# An antibody Fv against a bacterial plasmid stabilization system protein

The target was a bacterial plasmid stabilization system protein.

Target sequence: MKVRFLTLAQQELDDAVAWYNEQTTGLGQEFLDELDRVVRRAVTFPMSCPEIEPGVHRCLLARFPYGLIYGVDRETIVVVAVAHLHREPRYWVGRI

Starting Fv: VH: EVTLKESGPALVKPTQTLTLTCTFSGFLFKNPGLGLGWIRQPPGKALEWLANIRPDDEKFYNPSLKNRLTISKDTSKNQVVLTMTNMDPVDTATYYCARLYHNVLMVWGQGTMVTVSS VL: DIQMTQSPSSLSASVGDRVTITCLASEDIDLALAWYQQKPGKAPKLLIYAASFLHSGVPSRFSGSGSGTDYTLTISSLQPEDFATYYCQQDYSRPFTFGGGTKVEIK

Backbone model:
Amino acid sequence: MKVRFLTLAQQELDDAVAWYNEQTTGLGQEFLDELDRVVRRAVTFPMSCPEIEPGVHRCLLARFPYGLIYGVDRETIVVVAVAHLHREPRYWVGRI
Amino acid sequence: EVTLKESGPALVKPTQTLTLTCTFSGFLFKNPGLGLGWIRQPPGKALEWLANIRPDDEKFYNPSLKNRLTISKDTSKNQVVLTMTNMDPVDTATYYCARLYHNVLMVWGQGTMVTVSS
Amino acid sequence: DIQMTQSPSSLSASVGDRVTITCLASEDIDLALAWYQQKPGKAPKLLIYAASFLHSGVPSRFSGSGSGTDYTLTISSLQPEDFATYYCQQDYSRPFTFGGGTKVEIK
Repeated sequence: MKVRFLTLAQQELDDAVAWYNEQTTGLGQEFLDELDRVVRRAVTFPMSCPEIEPGVHRCLLARFPYGLIYGVDRETIVVVAVAHLHREPRYWVGRI
Repeated sequence: EVTLKESGPALVKPTQTLTLTCTFSGFLFKNPGLGLGWIRQPPGKALEWLANIRPDDEKFYNPSLKNRLTISKDTSKNQVVLTMTNMDPVDTATYYCARLYHNVLMVWGQGTMVTVSS
Repeated sequence: DIQMTQSPSSLSASVGDRVTITCLASEDIDLALAWYQQKPGKAPKLLIYAASFLHSGVPSRFSGSGSGTDYTLTISSLQPEDFATYYCQQDYSRPFTFGGGTKVEIK
């Protein structure tokens, strides 16, 4: 399985890393490490995370209040959003 | 260190317009996940969300008060301003400024007490 | 508007007690739930957000749980500094709304 981040999802990742680094030195790297573990889980078991919309899944991060929002397109995990749990529900829907 | 300081009149007469200023420091108001907002608390009562503003100037108001509220910012002065028209004794409360991250009220100011009385 | 019903409205407890406060949303808020502590004359302080994530500097005796409409704040062993009023708040949809508060008093 390949992984592709939509441009807006990549921007959300980058903004989260910047935010956590501003809170505590090295915390942005911890966020990245956990996000990478979640992405690898989605690659290995694409259907294991709850389906929140038809064809769209959300994997929650354990240590950070974020969800990885993704779909599967052929052999590719398409990351639609790196979504903070306090963001407005379904704000990413226009990206698909 | 992030700080938020509310300022404005302690006493307002009924029907007057309240103007509150929040002066902030310790961060740039540019990250799109940030917000600045206002919450009030009448004495001995629960908290009530009033308004918030995003760095891109997107504004949100409590619908029960939207006719009376205006929020604005002046990033050159590190200020957010709340204006509330037609004040009434029931609007007597402590007014708080807060910094939001994705709608979470992460940092609160100390609050300013506003009494509305003839 | 999403209504937040918080219970109990007050409770008396002793140092060392396990304290549980509940918050019921009128509709599913999908973990968009925060808990605040407020002491008399002070601003509220964030304890927990996203239902279960401790804010920086909050003691580990505080924990949050729940999903859907039902959420709980737990203090595993109450300390003298924990006597305060606690508020839940949803930000799933605007207007953002708070529970009525739970006053935790010394017994």

All structures and binding outcomes described here were computed, and none was measured.

## CDR-H3 and the light-chain surface

Round 1 made the framework edit light-chain Y49H (each chain is numbered sequentially). It was predicted to enhance affinity. The tyrosine had rested against target P65 and H86, whereas the histidine kept only P65. A smaller ring may have eased the fit beside H86, although the contacts alone did not explain the gain. This design became the current lead.

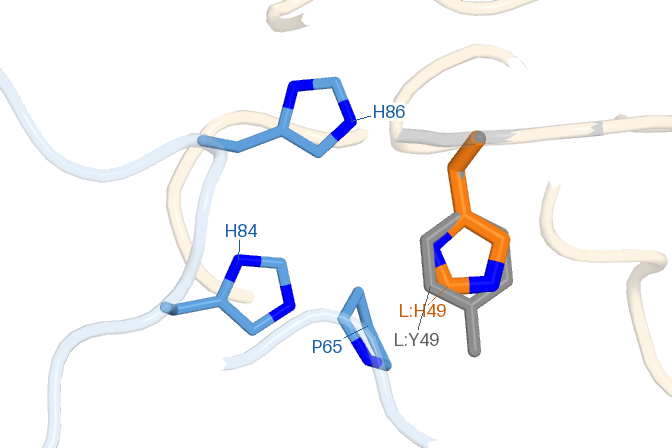
Light-chain Y49H near target P65, H84 and H86, with the old side chain gray, the new one orange and the target's residues blue. Here and below, any dashes link polar atoms that lie close in one sampled model; the text follows the consensus of the predictions, so the two can differ.

Round 2 tried heavy-chain Y101N in CDR-H3, a probable severe impairment in the model. The tyrosine had lain against target W19 and H84 and hydrogen-bonded to Y66. The variant could not be placed reliably, but asparagine presumably lacked the reach and aromatic surface to bridge those rings. The tyrosine stayed.

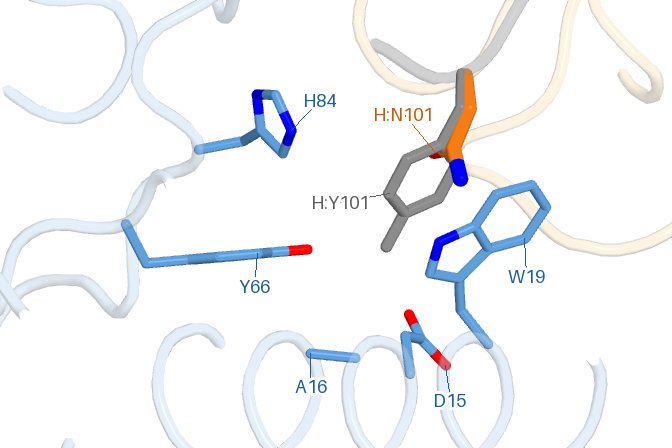
Heavy-chain Y101N, overlaid on the earlier design's pose, with target W19, Y66 and H84.

With light-chain A50L in CDR-L2, round 3, the binder was predicted to hold the target far less tightly. The alanine had nestled against target P65 and L85, its backbone hydrogen-bonded to H86. So close an approach probably left no room for leucine, though there was no trustworthy structure to confirm a clash. The edit was dropped.

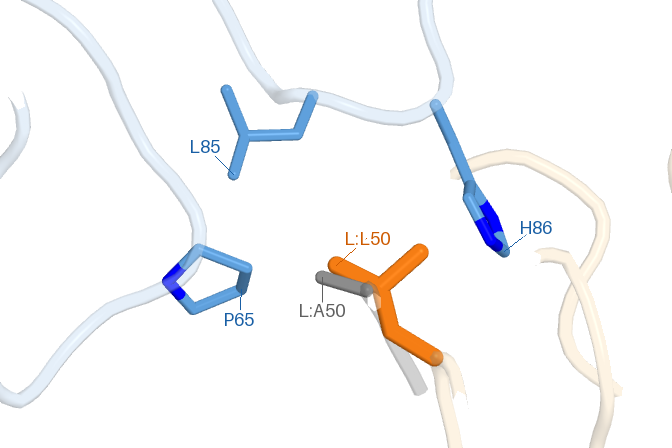
Light-chain A50L with target P65, L85 and H86.

Round 4 paired light-chain A32L and L33Y in CDR-L1, and computed affinity fell sharply. Both original residues had grazed target H86, with the alanine also brushing L85. The variant had no dependable binding mode. Added bulk may have crowded the target or distorted the loop, but neither edit could be blamed alone, and both were discarded.

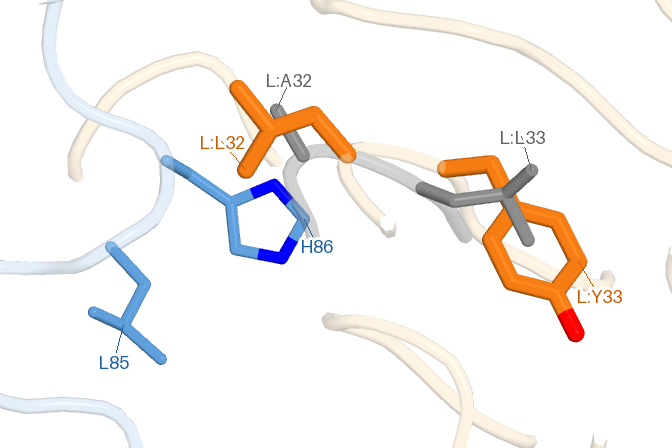
Light-chain A32L and L33Y with target L85 and H86.

Round 5, heavy-chain H102Q in CDR-H3, was a probable wash for predicted binding. Glutamine preserved the histidine's contact with target H84 and also reached R87. The ring therefore seemed dispensable, and a neutral contact with the arginine brought no evident benefit. The current lead was unchanged.

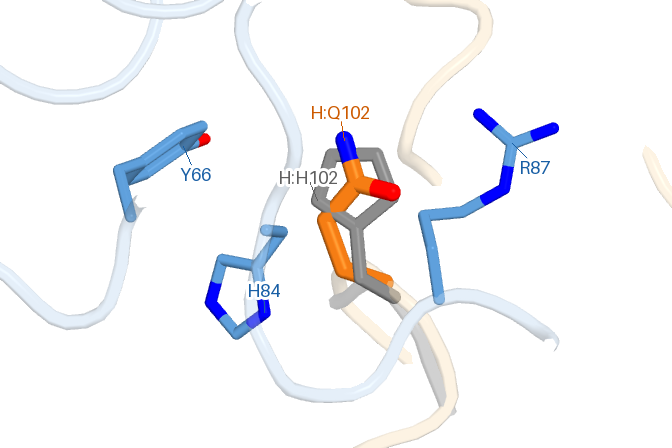
Heavy-chain H102Q with target Y66, H84 and R87.

## Polar and aromatic positions across the loops

With light-chain D30W in CDR-L1, round 6, modelled binding appeared much weaker. The aspartate had formed a salt bridge with target R58, and the tryptophan variant found no convincing placement. Losing the negative charge and adding a large ring could both have contributed. The aspartate was retained.

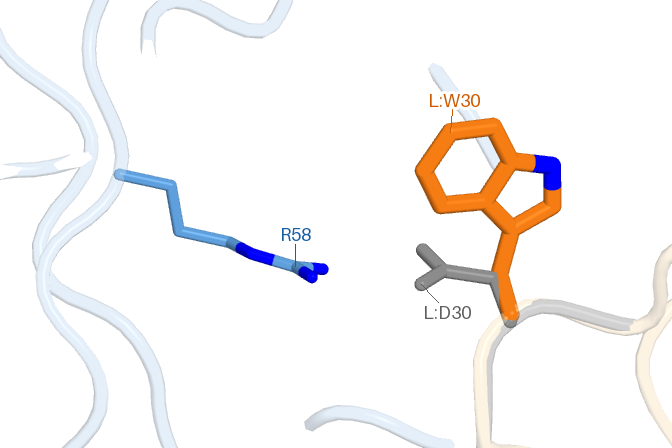
Light-chain D30W with target R58.

Round 7 made heavy-chain N103G in CDR-H3, which was predicted to reduce affinity. In the current lead, the asparagine hydrogen-bonded to the backbone of target H86 and to E88. Glycine, with no side chain to offer, only skimmed H86 and may also have loosened the loop. Heavy-chain H102 gained a contact with target H86, apparently too little to compensate, and the edit was set aside.

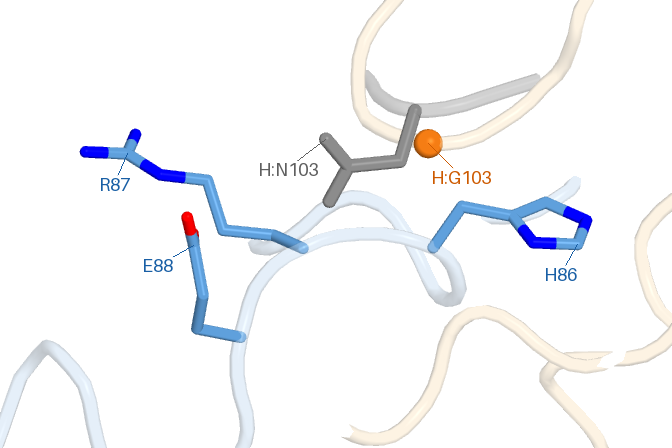
Heavy-chain N103G with target H86, R87 and E88.

Round 8, heavy-chain N31A in CDR-H1, probably made no real difference to computed binding. The asparagine had only brushed target D15 and W19, and alanine made no persistent contact, as suited a peripheral position. A like-charge approach between heavy-chain R54 and target R87 also disappeared, without evident gain. The edit was not carried forward.

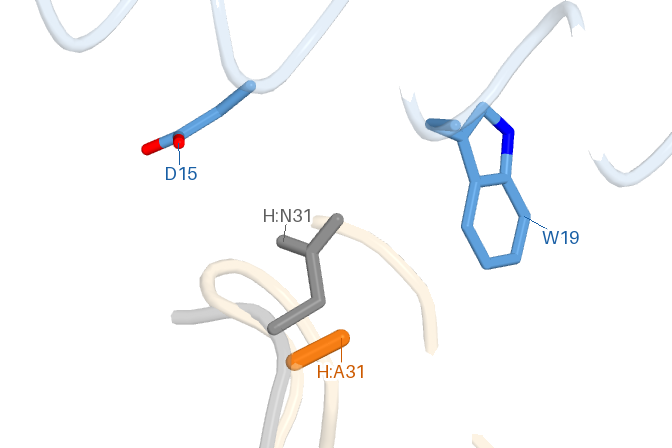
Heavy-chain N31A with target D15 and W19.

With heavy-chain Y101F and light-chain F53N together in round 9, the Fv was expected to bind far less tightly. The first edit removed the hydroxyl available to bond with target Y66. The second removed a CDR-L2 ring that had lain along target A62, R63, F64 and P65. Either loss could have mattered, and the variant's position was too uncertain to say more. Neither edit was kept.

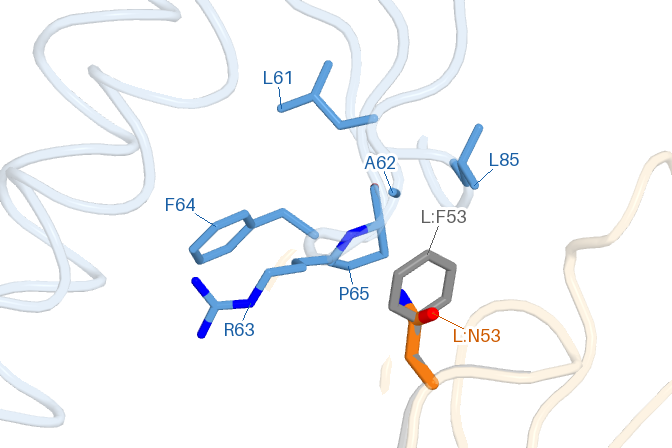
Light-chain F53N, overlaid on the earlier design's pose, with target A62, R63, F64 and P65.

## Around target H86

Round 10 introduced light-chain D91S in CDR-L3, and predicted affinity rose. The aspartate had leaned on target H86 and hydrogen-bonded to it. Serine kept a hydrogen bond to that residue and also bonded to its backbone. A compact, neutral hydroxyl may have suited this enclosed spot better than a carboxylate, which is costly to strip of water. This design, also carrying light-chain Y49H, became the current lead.

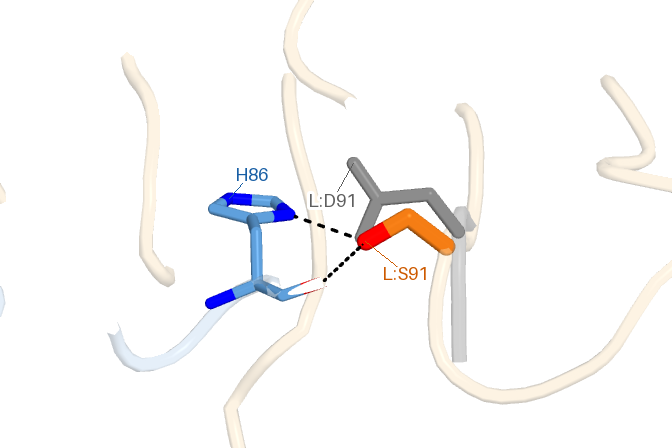
Light-chain D91S with target H86.

Round 11, light-chain A34Q in CDR-L1, was modelled as a probable major impairment. The alanine had sat just within reach of target H86, and the glutamine variant gave no reliable complex. As in round 4, a faint contact may have marked a tight space that could not take a longer side chain. The alanine stayed.

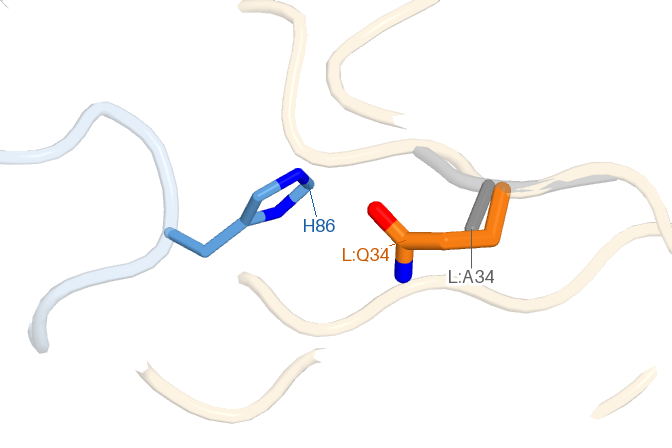
Light-chain A34Q with target H86.

With heavy-chain Y101L and light-chain A32T in round 12, predicted binding was much weaker. Leucine still met target W19 but lost H84 and the hydrogen bond to Y66. The threonine and heavy-chain H102 both settled against target H86, while light-chain S91 lost its bond to that residue's backbone. Removal of the tyrosine was a plausible cause, given round 2, but the threonine could have contributed. Both edits were dropped.

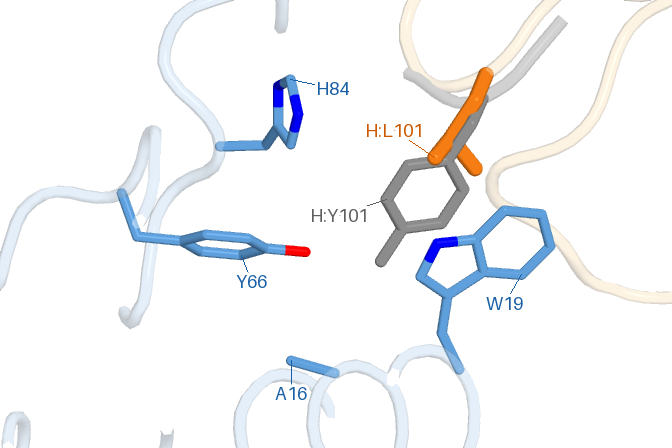
Heavy-chain Y101L with target W19, Y66 and H84.

Round 13 made heavy-chain N103R, which lowered computed affinity. Arginine lay against target H86 and E88 and formed a salt bridge with E88, but gave up the asparagine's bond to the H86 backbone. Light-chain S91 lost its bond to that backbone too. Heavy-chain R54 lost both its own bridge to target E88 and its like-charge approach to R87. The new bridge thus seemed to displace an existing one at the cost of hydrogen bonds, and the asparagine was retained.

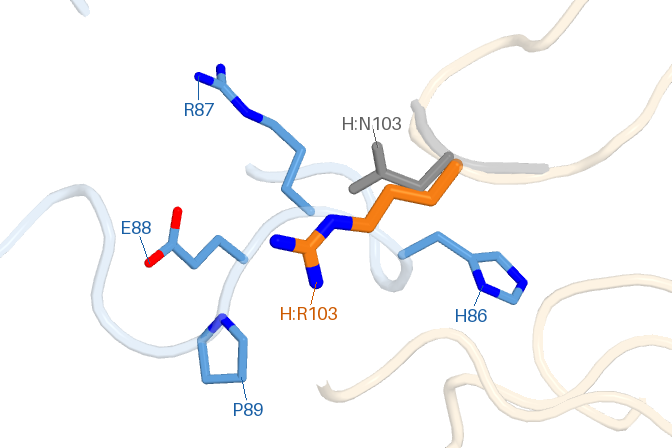
Heavy-chain N103R with target H86, R87, E88 and P89.

## Near the target's arginines

Round 14, light-chain D30E, was a probable large setback for modelled binding. Glutamate kept the charge, yet lost the salt bridge to target R58 and merely grazed L85. Together with the tryptophan result, this suggested that the site needed aspartate's short reach as well as its charge. The current lead stood.

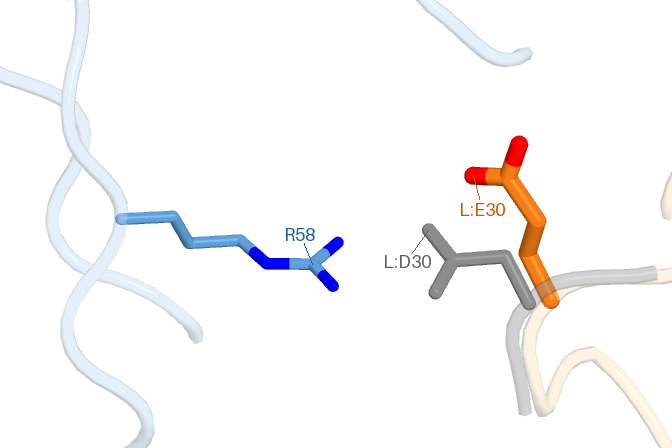
Light-chain D30E with target R58.

With heavy-chain H102E and light-chain L33F in round 15, the binder was predicted to hold the target more tightly. The histidine by then touched both target H84 and R87; glutamate kept those contacts and added a salt bridge to R87. The phenylalanine only brushed target H86, as leucine had, and light-chain S91 lost its bond to the H86 backbone. Since neutral glutamine had changed little in round 5, the charge was a plausible explanation, but neither edit was tested alone. Both entered the current lead.

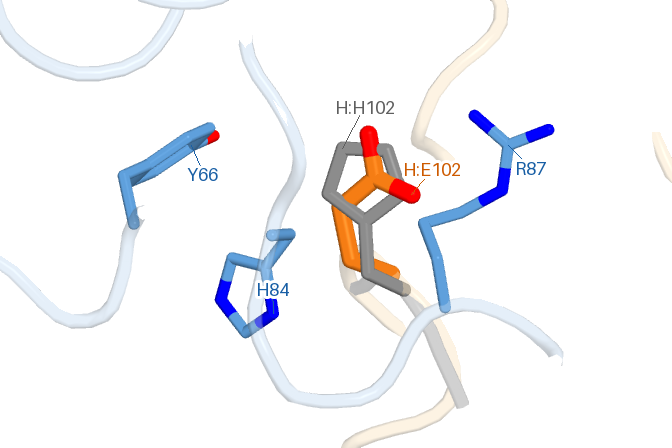
Heavy-chain H102E with target Y66, H84 and R87.

## The whole interface

The best design was that of round 15, carrying light-chain Y49H, D91S and L33F and heavy-chain H102E. It was predicted to bind far better than the starting Fv, and its interface was modelled with confidence.

Final Fv: VH: EVTLKESGPALVKPTQTLTLTCTFSGFLFKNPGLGLGWIRQPPGKALEWLANIRPDDEKFYNPSLKNRLTISKDTSKNQVVLTMTNMDPVDTATYYCARLYENVLMVWGQGTMVTVSS VL: DIQMTQSPSSLSASVGDRVTITCLASEDIDLAFAWYQQKPGKAPKLLIHAASFLHSGVPSRFSGSGSGTDYTLTISSLQPEDFATYYCQQSYSRPFTFGGGTKVEIK

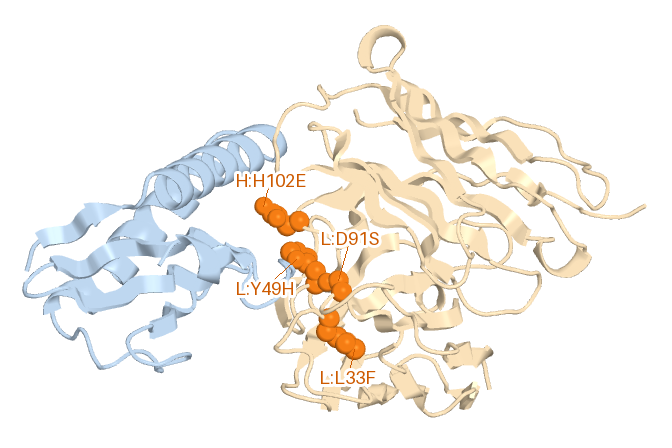
The final complex, with the target pale blue, the binder pale orange and the side chains that differ from the start as orange spheres.

The predictions favored a binder that surrounded target H86 with small or hydrogen-bonding side chains: alanine at light-chain 32, 34 and 50, serine at light-chain 91 and asparagine at heavy-chain 103. On the flanks, they favored tyrosine at heavy-chain 101 for target W19, Y66 and H84, and histidine over tyrosine at light-chain 49 beside target P65. Light-chain F53 covered the target loop from A62 to P65, though its contribution was never isolated.

The preferred design also paired charges, with light-chain D30 at target R58, heavy-chain E102 at target R87, and heavy-chain R54 and light-chain R94 at target E88. The predictions argued against enlarging the alanines near target H86, replacing heavy-chain Y101, lengthening light-chain D30 even with its charge intact, or trading the hydrogen bonding of heavy-chain N103 for a competing salt bridge.